Target sequence, a tyrosine-specific protein phosphatase domain-containing protein from Hyphomicrobiales: MATQFNFPRPSMSLVVDDLPPFGVKLYVGDANAASDREMLESNDIAIVVNCAVNLDIDYAAGVGASEIASPHGPVRNYKLGLIDDAGNPDTMLLAGYYLLDGALHQQLPDRYTYPHRRRGNVLLHCRGGRSRSVILAALYIHIQLPDRFPTLDSAIGHLRVTRELHPDEWMETPKPMLIEAARYAAAWIQRIESDKHPAPQAVSSSR

Starting nanobody, numbered sequentially along its chain: QVQLQESGGGLVQAGGSLRLSCAASGNTFSINWMGWYRQAPGKEREFVAAIFSTGKIFYADSVKGRFTISRDNAKNTVYLQMNSLKPEDTAVYYCASDDLSYWGQGTQVTVSS

Predicted complex (target, then binder):
């Protein structure tokens, strides 16, 4: 029987405070943080990415439930739905990267049926905030902030420090197969982005 | 890329002391933590101690009160002061940082009874 890890840590942690291109904050947290409406509001969370297949949080429930005045909850809720183990297709973290990037870049219409147009902060979460959400965050900041996080491993190290993950749990936080899936995703993202933004043409010496 | 160099291992009698050093070089700006793992013959590699860039320190239960991890930020060097050594502490000690998929040669610590 594997040892149960019950190490204390904050329910939500600030990962970076100036995420490009809009300068919003990126948080990683657990199910408690994601369910805490006051915590989400006090930290100006506008985007939530649920990285856990085995967790559902309904942000619209109970608010105007008997009325049709609010067709959506207080946050834009996106579900990636990862397994914290083997069984995710290799492309699922690649999809997660672009889901998060899309959520940051999309421009909502100014219409009643759409959430309020605001650039709030981002929460990535899973059940424990120690594996699935950690690896998506690490992948994203590695690609988006390469000067600060030149390798995926340095980004993972940053997440382990900011989430206060005890070293005894690191063999499961993030789980090795999720790390390998993120390496695969990083390689594809770099190729995709290179094809979209080819390196500047080398300038021949004129003479 | 960060390179880690361990030193300070050796043979010591039970109850004795040793001080291990780990110097980091290369692109050390992005180091988030440094620490020590050990592997005894026939056993899995196990965590010993770590120090985070925030100053937070962790110890394995088996070494608490006997070992002290510290860091000299100016030298990018981490030390492991090992006191009250026991034969059970005999192992190869590895310095570690962000990339746990790479392990160097380590430094042998042998505690004679």
């Amino acid at each position: 029987m594997a040892t149960q890890f019950n190490f204390p840590r904050p329910s939500m942690s600030l990962v970076v405070d100036d995420l490009p291109p809009f300068g919003v904050k990126l948080y990683v947290g657990d199910a408690n943080a994601a369910s805490d409406r006051e915590m989400l509001e006090s930290n100006d969370i506008a985007i939530v990415v649920n990285c856990a297949v085995n967790l559902d949080i309904d942000y619209a429930a109970g608010v105007g439930a008997s009325e049709i005045a609010s067709p959506h909850g207080p946050v834009r809720n996106y579900k990636l739905g990862l397994i914290d183990d083997a069984g995710n297709p290799d492309t699922m973290l690649l999809a997660g990267y672009y889901l998060l990037d899309g959520a940051l870049h999309q421009q909502l219409p100014d219409r009643y049926t759409y959430p309020h147009r605001r650039r709030g902060n981002v929460l990535l979460h899973c059940r424990g905030g120690r594996s699935r959400s950690v690896i998506l965050a690490a992948l994203y900041i590695h690609i988006q902030l390469p000067d600060r996080f030149p390798t995926l491993d340095s980004a993972i190290g940053h997440l382990r420090v900011t989430r206060e993950l005890h070293p005894d749990e690191w063999m499961e936080t993030p789980k090795p197969m999720l790390i390998e899936a993120a390496r695969y995703a990083a390689a594809w993202i770099q190729r995709i982005e290179s094809d979209k933004h080819p390196a500047p043409q080398a300038v021949s010496s004129s003479r | 890329q960060v390179q880690l160099q361990e030193s300070g291992g050796g043979l010591v009698q039970a109850g004795g002391s040793l001080r291990l050093s780990c110097a980091a070089s290369g692109n050390t700006f992005s180091i988030n933590w440094m620490g020590w793992y050990r592997q005894a013959p026939g056993k899995e590699r196990e965590f010993v101690a770590a120090i985070f860039s925030t100053g937070k320190i962790f110890y394995a239960d088996s070494v608490k009160g006997r070992f002290t991890i510290s860091r000299d930020n100016a030298k990018n060097t981490v030390y492991l002061q090992m006191n009250s050594l026991k034969p059970e502490d005999t192992a190869v000690y590895y310095c570690a940082s962000d990339d746990l998929s790479y392990w160097g040669q380590g430094t042998q610590v042998t505690v004679s009874s």

The site is a target helix running through Asp153, Ser154, Arg160 and Val161, plus the following stretch with Glu164, His166, Pro167 and Trp170. The binder initially meets it with all three CDR loops and framework Phe47. All structures and binding outcomes here are computed predictions, not measurements. Each step mutates the parent, the best design so far.

## Step 1: W33A, F58Y

Predicted binding under W33A and F58Y is impaired. In the parent, CDR1 Trp33 lies against the target's Trp170, and CDR2 Phe58 against His166 and Pro167. The variant has no reliable placement on the target. Losing a large ring could explain this, but the mutations are not separated here, and neither is kept.

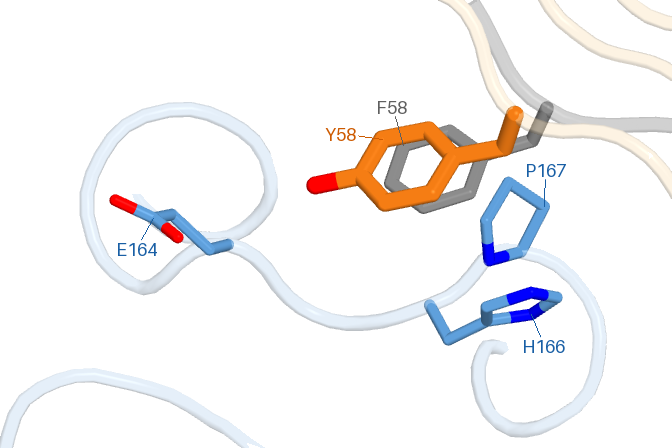
F58Y near Glu164, His166 and Pro167, with the old side chain gray, the new one orange and target residues blue. Dashes in these pictures mark polar contacts in a single prediction; the text counts only contacts that most of the models share.

## Step 2: W33A, F52L, D99Q

With W33A, F52L and D99Q, predicted binding improves greatly. CDR3 Asp99 sits near the target's Asp153, like charge against like. Neutral Gln99 contacts Asp153 and Ser154 and hydrogen-bonds through its backbone to Arg160. Ala33 still meets Trp170, while CDR2 Leu52 only grazes Val161, where phenylalanine covered Val161 and Trp170.

The binder also shifts. Its Asn32 leaves Ser154, Gly157 and His158, its Phe29 reaches Pro150, and its framework Tyr37 contacts Met171 and hydrogen-bonds to the Pro167 backbone. Charge relief and smaller side chains plausibly allow this new fit together. All three mutations enter the parent.

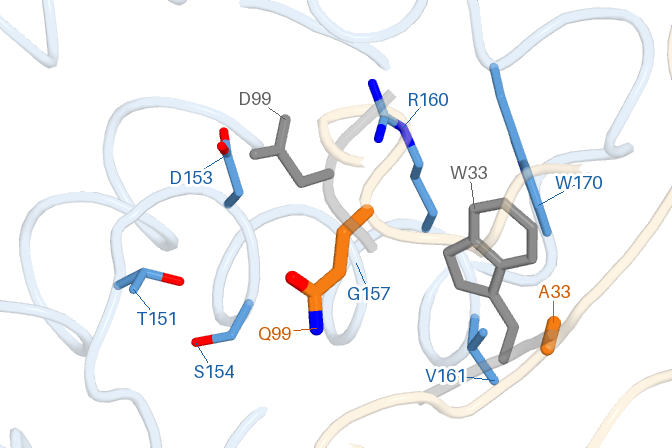
D99Q and W33A with the target's Asp153, Ser154, Arg160 and Trp170.

## Step 3: L52V, D98A, L100F

For L52V, D98A and L100F, the computed call is strongly unfavorable. The parent's Asp98 rests against the target's Gly157, Val161 and Trp170, and its Leu100 against Arg160, Trp170 and Met171. Shrinking one and enlarging the other may spoil CDR3's fit, while Val52 shortens an already marginal reach to Val161. No dependable pose emerges, and the parent stays.

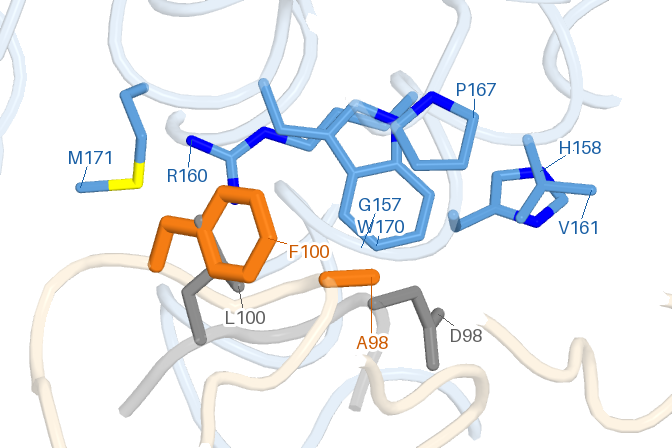
D98A and L100F among the target's Arg160, Val161, Trp170 and Met171.

## Step 4: F58Y

In silico, F58Y alone should raise affinity for the target. Tyrosine keeps phenylalanine's contacts with the target's His166 and Pro167, and no new contact explains the gain. The loss in step 1 therefore probably reflects W33A or the earlier background. Tyr58 is carried forward.

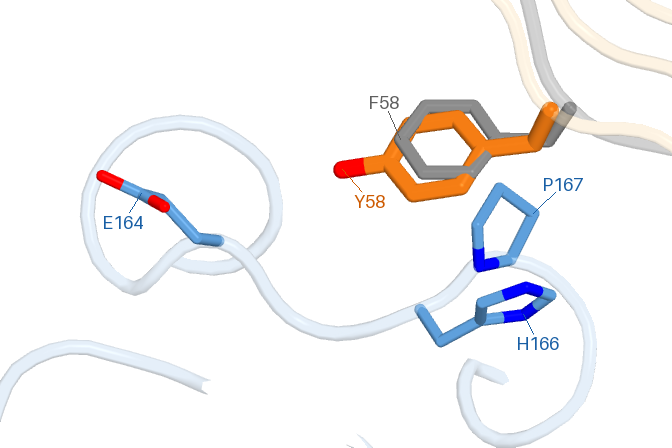
F58Y beside the target's Glu164, His166 and Pro167.

## Step 5: D98E, L100F

Within the binder, D98E with L100F decreases predicted affinity. Both larger residues keep their target partners, and Phe100 adds a backbone hydrogen bond to Arg160. However, the binder's Gln99 loses its own bond to Arg160, and Ser101 no longer nestles against Asp153. Extra bulk seems to displace neighbors in the loop, and the pair is dropped.

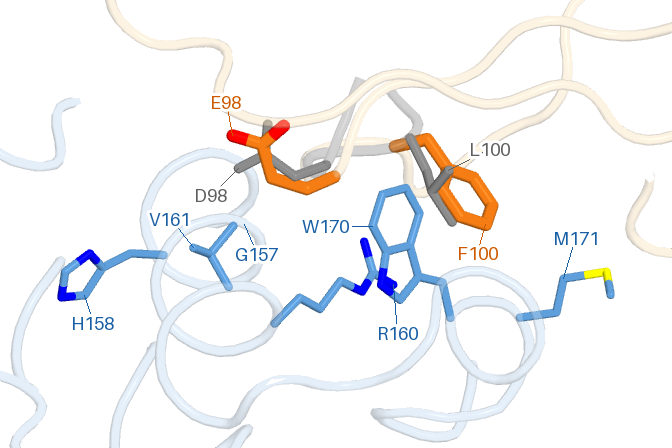
D98E and L100F near the target's Arg160, Val161, Trp170 and Met171.

## Step 6: N32D

Modelled binding under N32D is impaired. CDR1 position 32 touches the target's Val161 as either residue, so the contacts do not explain the loss. One possibility is the cost of stripping water from a charge beside a hydrophobic side chain. Asn32 stays.

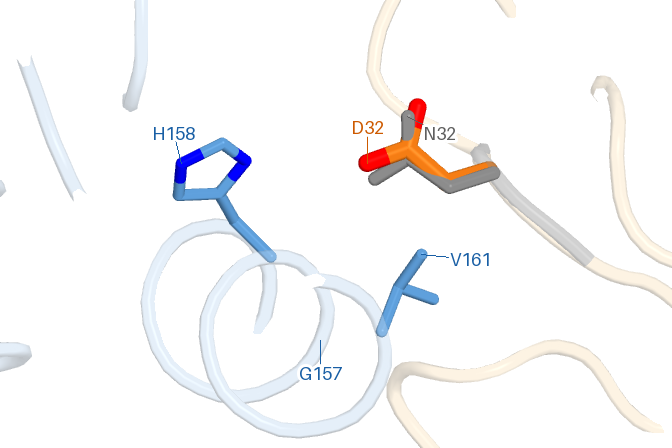
N32D near the target's Gly157, His158 and Val161.

## Step 7: D98N, Q99S, S101A

With D98N, Q99S and S101A, predicted binding deteriorates sharply. In the parent, the backbones of Asp98 and Gln99 hydrogen-bond to the target's Arg160, and Ser101 to Asp153. The mutations remove a charge near Arg160, shorten residue 99 and delete the serine hydroxyl. Any of these could explain why the variant finds no settled pose, and none is kept.

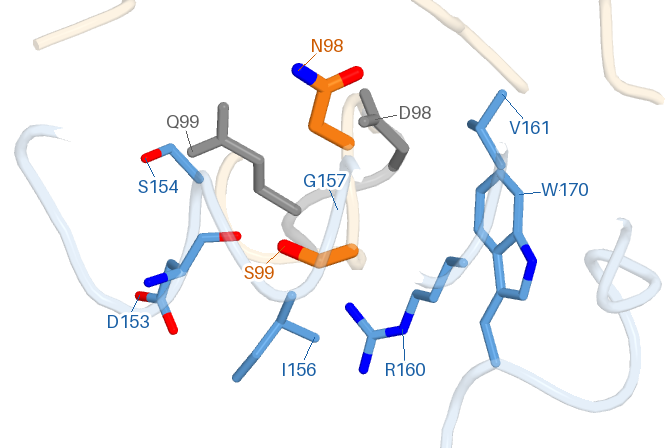
D98N and Q99S laid onto the parent's pose, near the target's Asp153, Ser154 and Arg160.

## Step 8: F29M, Y58W, S97I

The prediction for F29M, Y58W and S97I is strongly unfavorable. The binder gives up the Phe29 ring on the target's Pro150, puts a larger ring at His166 and Pro167, and adds branched bulk where Ser97 just brushes Trp170. Crowding is plausible, but without a trustworthy pose the cause is open. The parent stands.

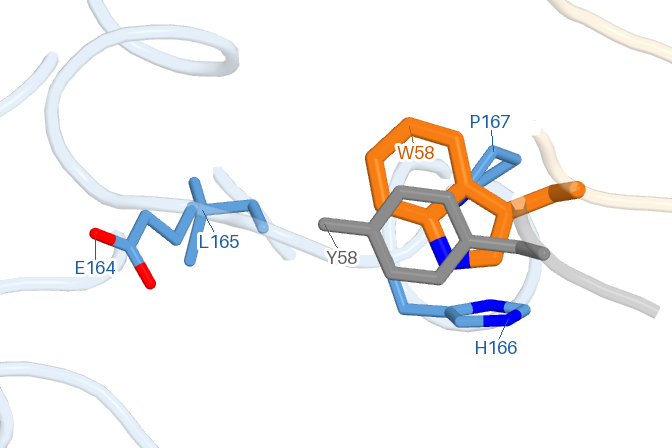
Y58W beside the target's Glu164, Leu165, His166 and Pro167.

## Step 9: S30T, S53L

In silico, S30T with S53L should raise affinity. CDR1 Ser30 only skims the target's Ser154, whereas threonine, with its extra methyl, sits against both Ser154 and Pro150. CDR2 position 53 has no lasting target contact before or after. Thr30 is thus the likelier contributor, though it is not tested alone, and both join the parent.

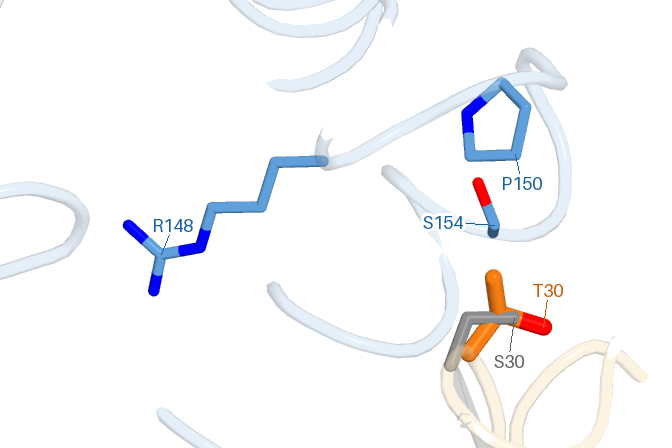
S30T with the target's Arg148, Pro150 and Ser154.

## Step 10: Y58G

The Y58G change greatly decreases predicted affinity. Glycine leaves no side chain to cover the target's His166 and Pro167, and the binder cannot be placed with confidence. Aromatic rings stack well against histidine and proline, so this single mutation suggests that the ring is an anchor. Tyr58 stays.

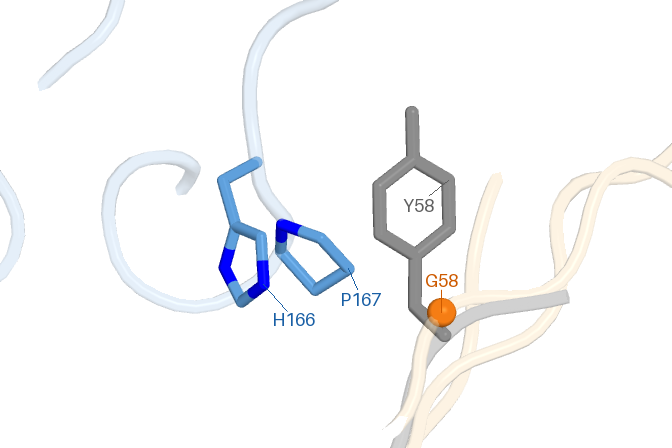
Y58G opposite the target's His166 and Pro167.

## Step 11: Y58G, S97G

Computed binding under Y58G and S97G is severely impaired. The ring at the target's His166 and Pro167 goes again, along with a side chain that lightly touches Trp170, and the pose is uncertain. Y58G alone does as much, so we learn little about position 97. Both are discarded.

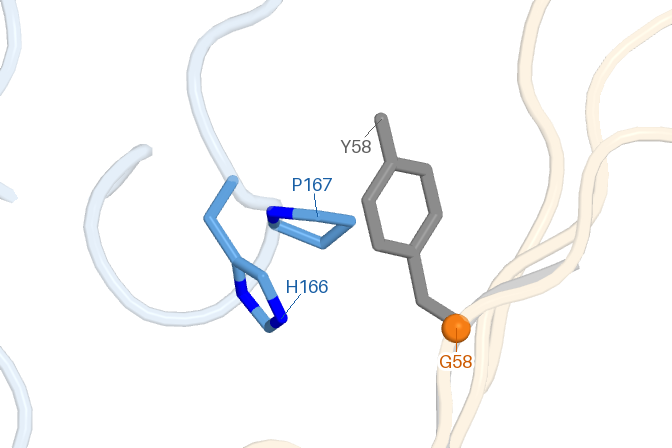
Y58G laid onto the parent's pose, by the target's His166 and Pro167.

## Step 12: L52W, S101R, Y102L

With L52W, S101R and Y102L, expected binding deteriorates steeply. The parent's Leu52 now rests on the target's Val161, Ser101 hydrogen-bonds to Asp153, and CDR3 Tyr102 grazes Thr151. Arginine could in principle pair with Asp153, but it and tryptophan may be too large for these places. No credible complex results, and the parent remains.

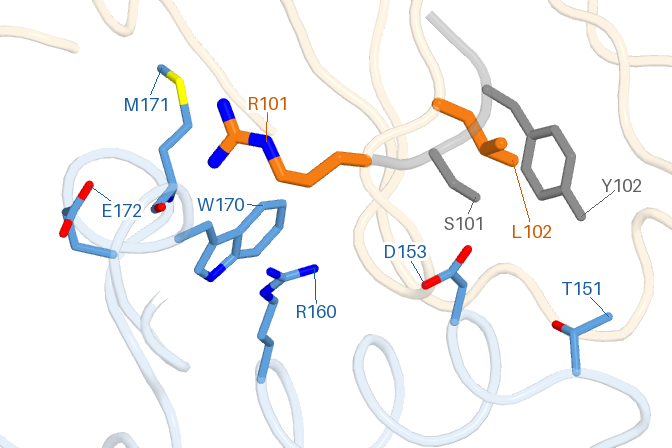
S101R and Y102L laid onto the parent's pose, near the target's Thr151, Asp153 and Arg160.

## Step 13: Y58H, Y102A

For Y58H and Y102A, the modelled call is strongly unfavorable, with no reliable pose. Histidine offers the target's His166 and Pro167 a smaller, more polar ring, perhaps a poorer cover. Tyr102 has only a faint contact with Thr151, but it could support the binder's own loop, so either mutation may matter. Neither is kept.

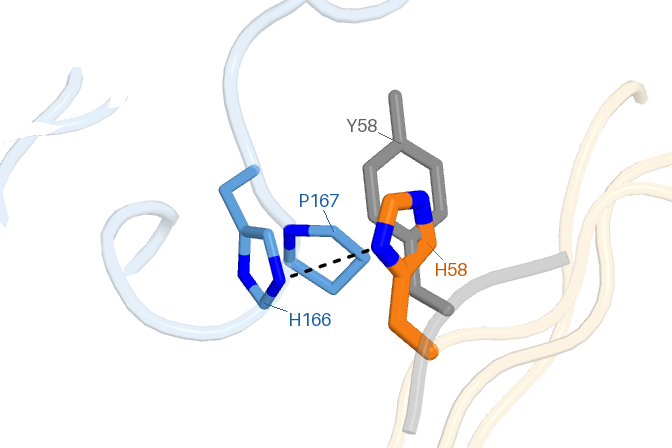
Y58H against the target's His166 and Pro167.

## Step 14: N32Q

In silico, N32Q should leave affinity about the same. The longer amide keeps the contact with the target's Val161 and also reaches His158, forming a hydrogen bond. A new bond need not pay, perhaps because it replaces one to water and restrains a flexible side chain. The parent keeps Asn32.

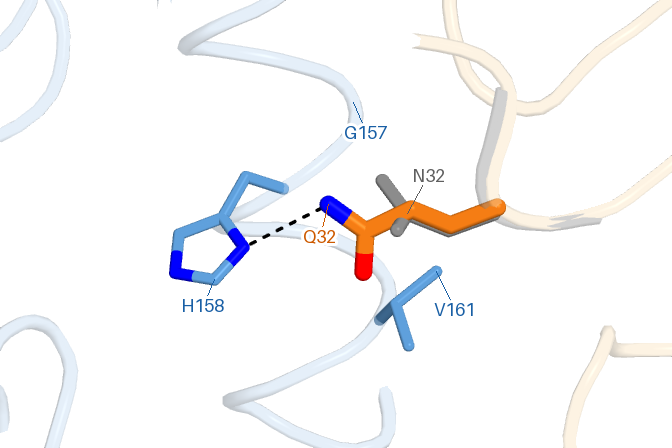
N32Q with the target's Gly157, His158 and Val161.

## Step 15: S97D, L100Q

Together, S97D and L100Q decrease predicted affinity by a wide margin. The binder's Ser97 is at the edge of the target's Trp170, and Leu100 lies against Trp170, Met171 and Arg160. A new charge and a polar amide probably suit this largely greasy patch poorly. The variant has no settled placement and is dropped.

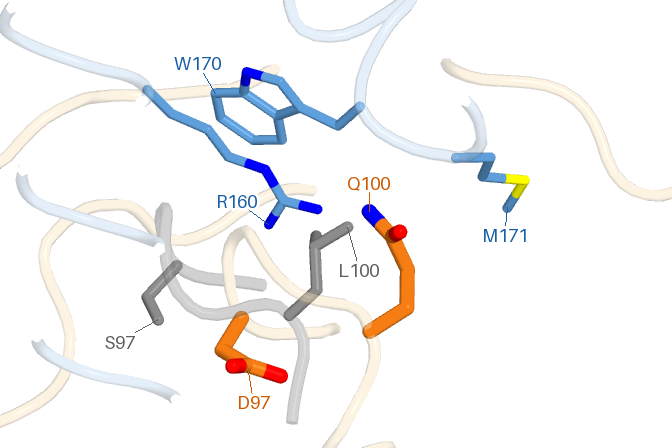
L100Q and S97D near the target's Arg160, Trp170 and Met171.

## Step 16: F29W, N32Y, Y102M

Predicted binding under F29W, N32Y and Y102M is heavily impaired. CDR1 gains bulk where Phe29 meets the target's Pro150 and Asn32 meets Val161, while CDR3 loses the ring beside Thr151. The larger side chains may not fit, though there is no dependable pose to check. The parent is unchanged.

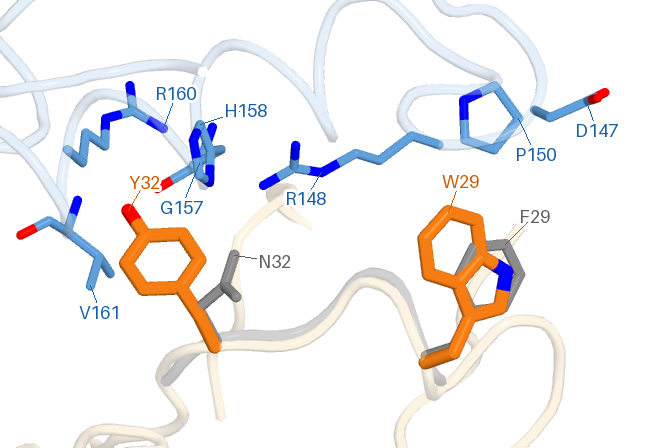
N32Y and F29W laid onto the parent's pose, near the target's Pro150, His158 and Val161.

## Step 17: D98L, S101I

With D98L and S101I, computed binding deteriorates badly, and the pose is unresolved. Leucine might seem suited to the target's Val161 and Trp170, but it removes a negative charge near Arg160. Isoleucine cannot supply serine's side-chain hydrogen bond to Asp153. These positions may need their polarity, and both mutations are set aside.

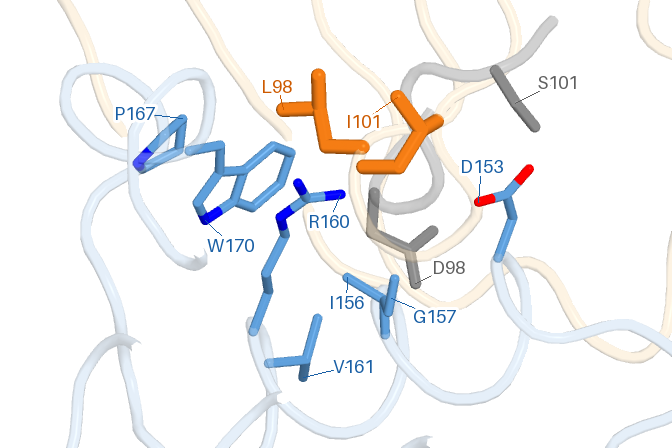
D98L and S101I laid onto the parent's pose, near the target's Asp153, Arg160 and Trp170.

## Step 18: Y58L, L100F, Y102F

The predicted call on Y58L, L100F and Y102F is strongly unfavorable, without a convincing pose. Leu58 offers no ring to the target's His166 and Pro167, Phe100 adds bulk at Trp170 and Met171, and Phe102 lacks the hydroxyl of the tyrosine near Thr151. The first two echo earlier losses, but their shares cannot be separated. The parent stays.

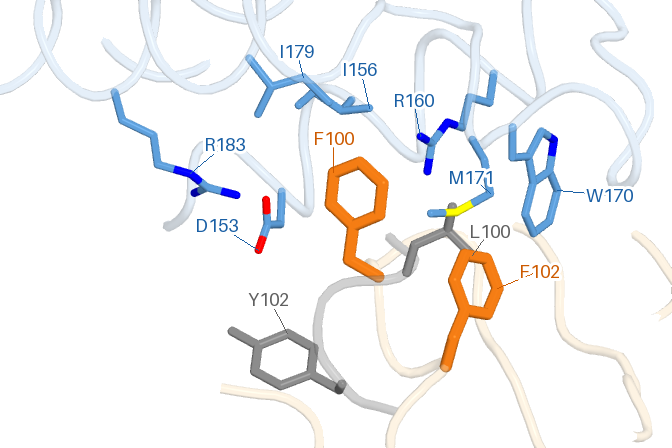
L100F and Y102F near the target's Asp153, Arg160, Trp170 and Met171.

## What the target wants

The best design comes from step 9 and carries S30T, W33A, F52L, S53L, F58Y and D99Q. It is predicted to bind far better than the start, with a confidently modelled interface.

Final sequence: QVQLQESGGGLVQAGGSLRLSCAASGNTFTINAMGWYRQAPGKEREFVAAILLTGKIYYADSVKGRFTISRDNAKNTVYLQMNSLKPEDTAVYYCASDQLSYWGQGTQVTVSS

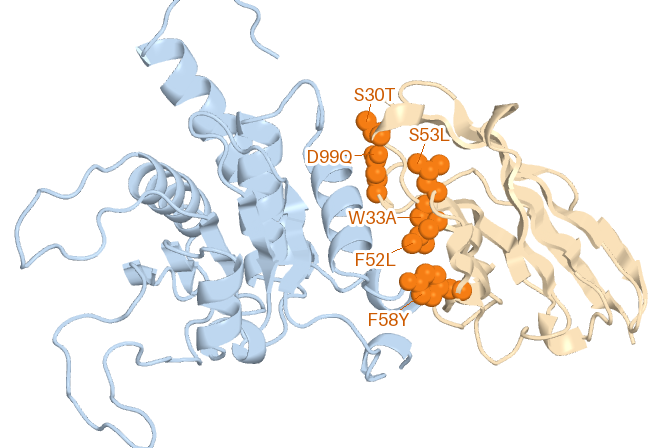
The whole final complex, with the target pale blue, the binder pale orange and side chains that differ from the start as orange spheres.

The predictions favor an aromatic ring at binder position 58 over the target's His166 and Pro167, with tyrosine ahead of phenylalanine. Framework Tyr37, Arg45 and Phe47 extend the interface across His166, Pro167, Asp168 and Met171. In CDR1, they favor Phe29 and Thr30 at Pro150, and a neutral amide at 32 beside Val161.

In CDR3, the favored pattern is compact Asp98 by Arg160, uncharged Gln99 by Asp153, aliphatic Leu100 on Trp170 and Met171, and Ser101 hydrogen-bonding to Asp153. These preferences rest on combined mutations, as does the one for Ala33 with Leu52. The predictions argue against negative charge at 32 and probably 99, against stripping the ring from 58, and against adding bulk or swapping polar and greasy side chains along this stretch of CDR3.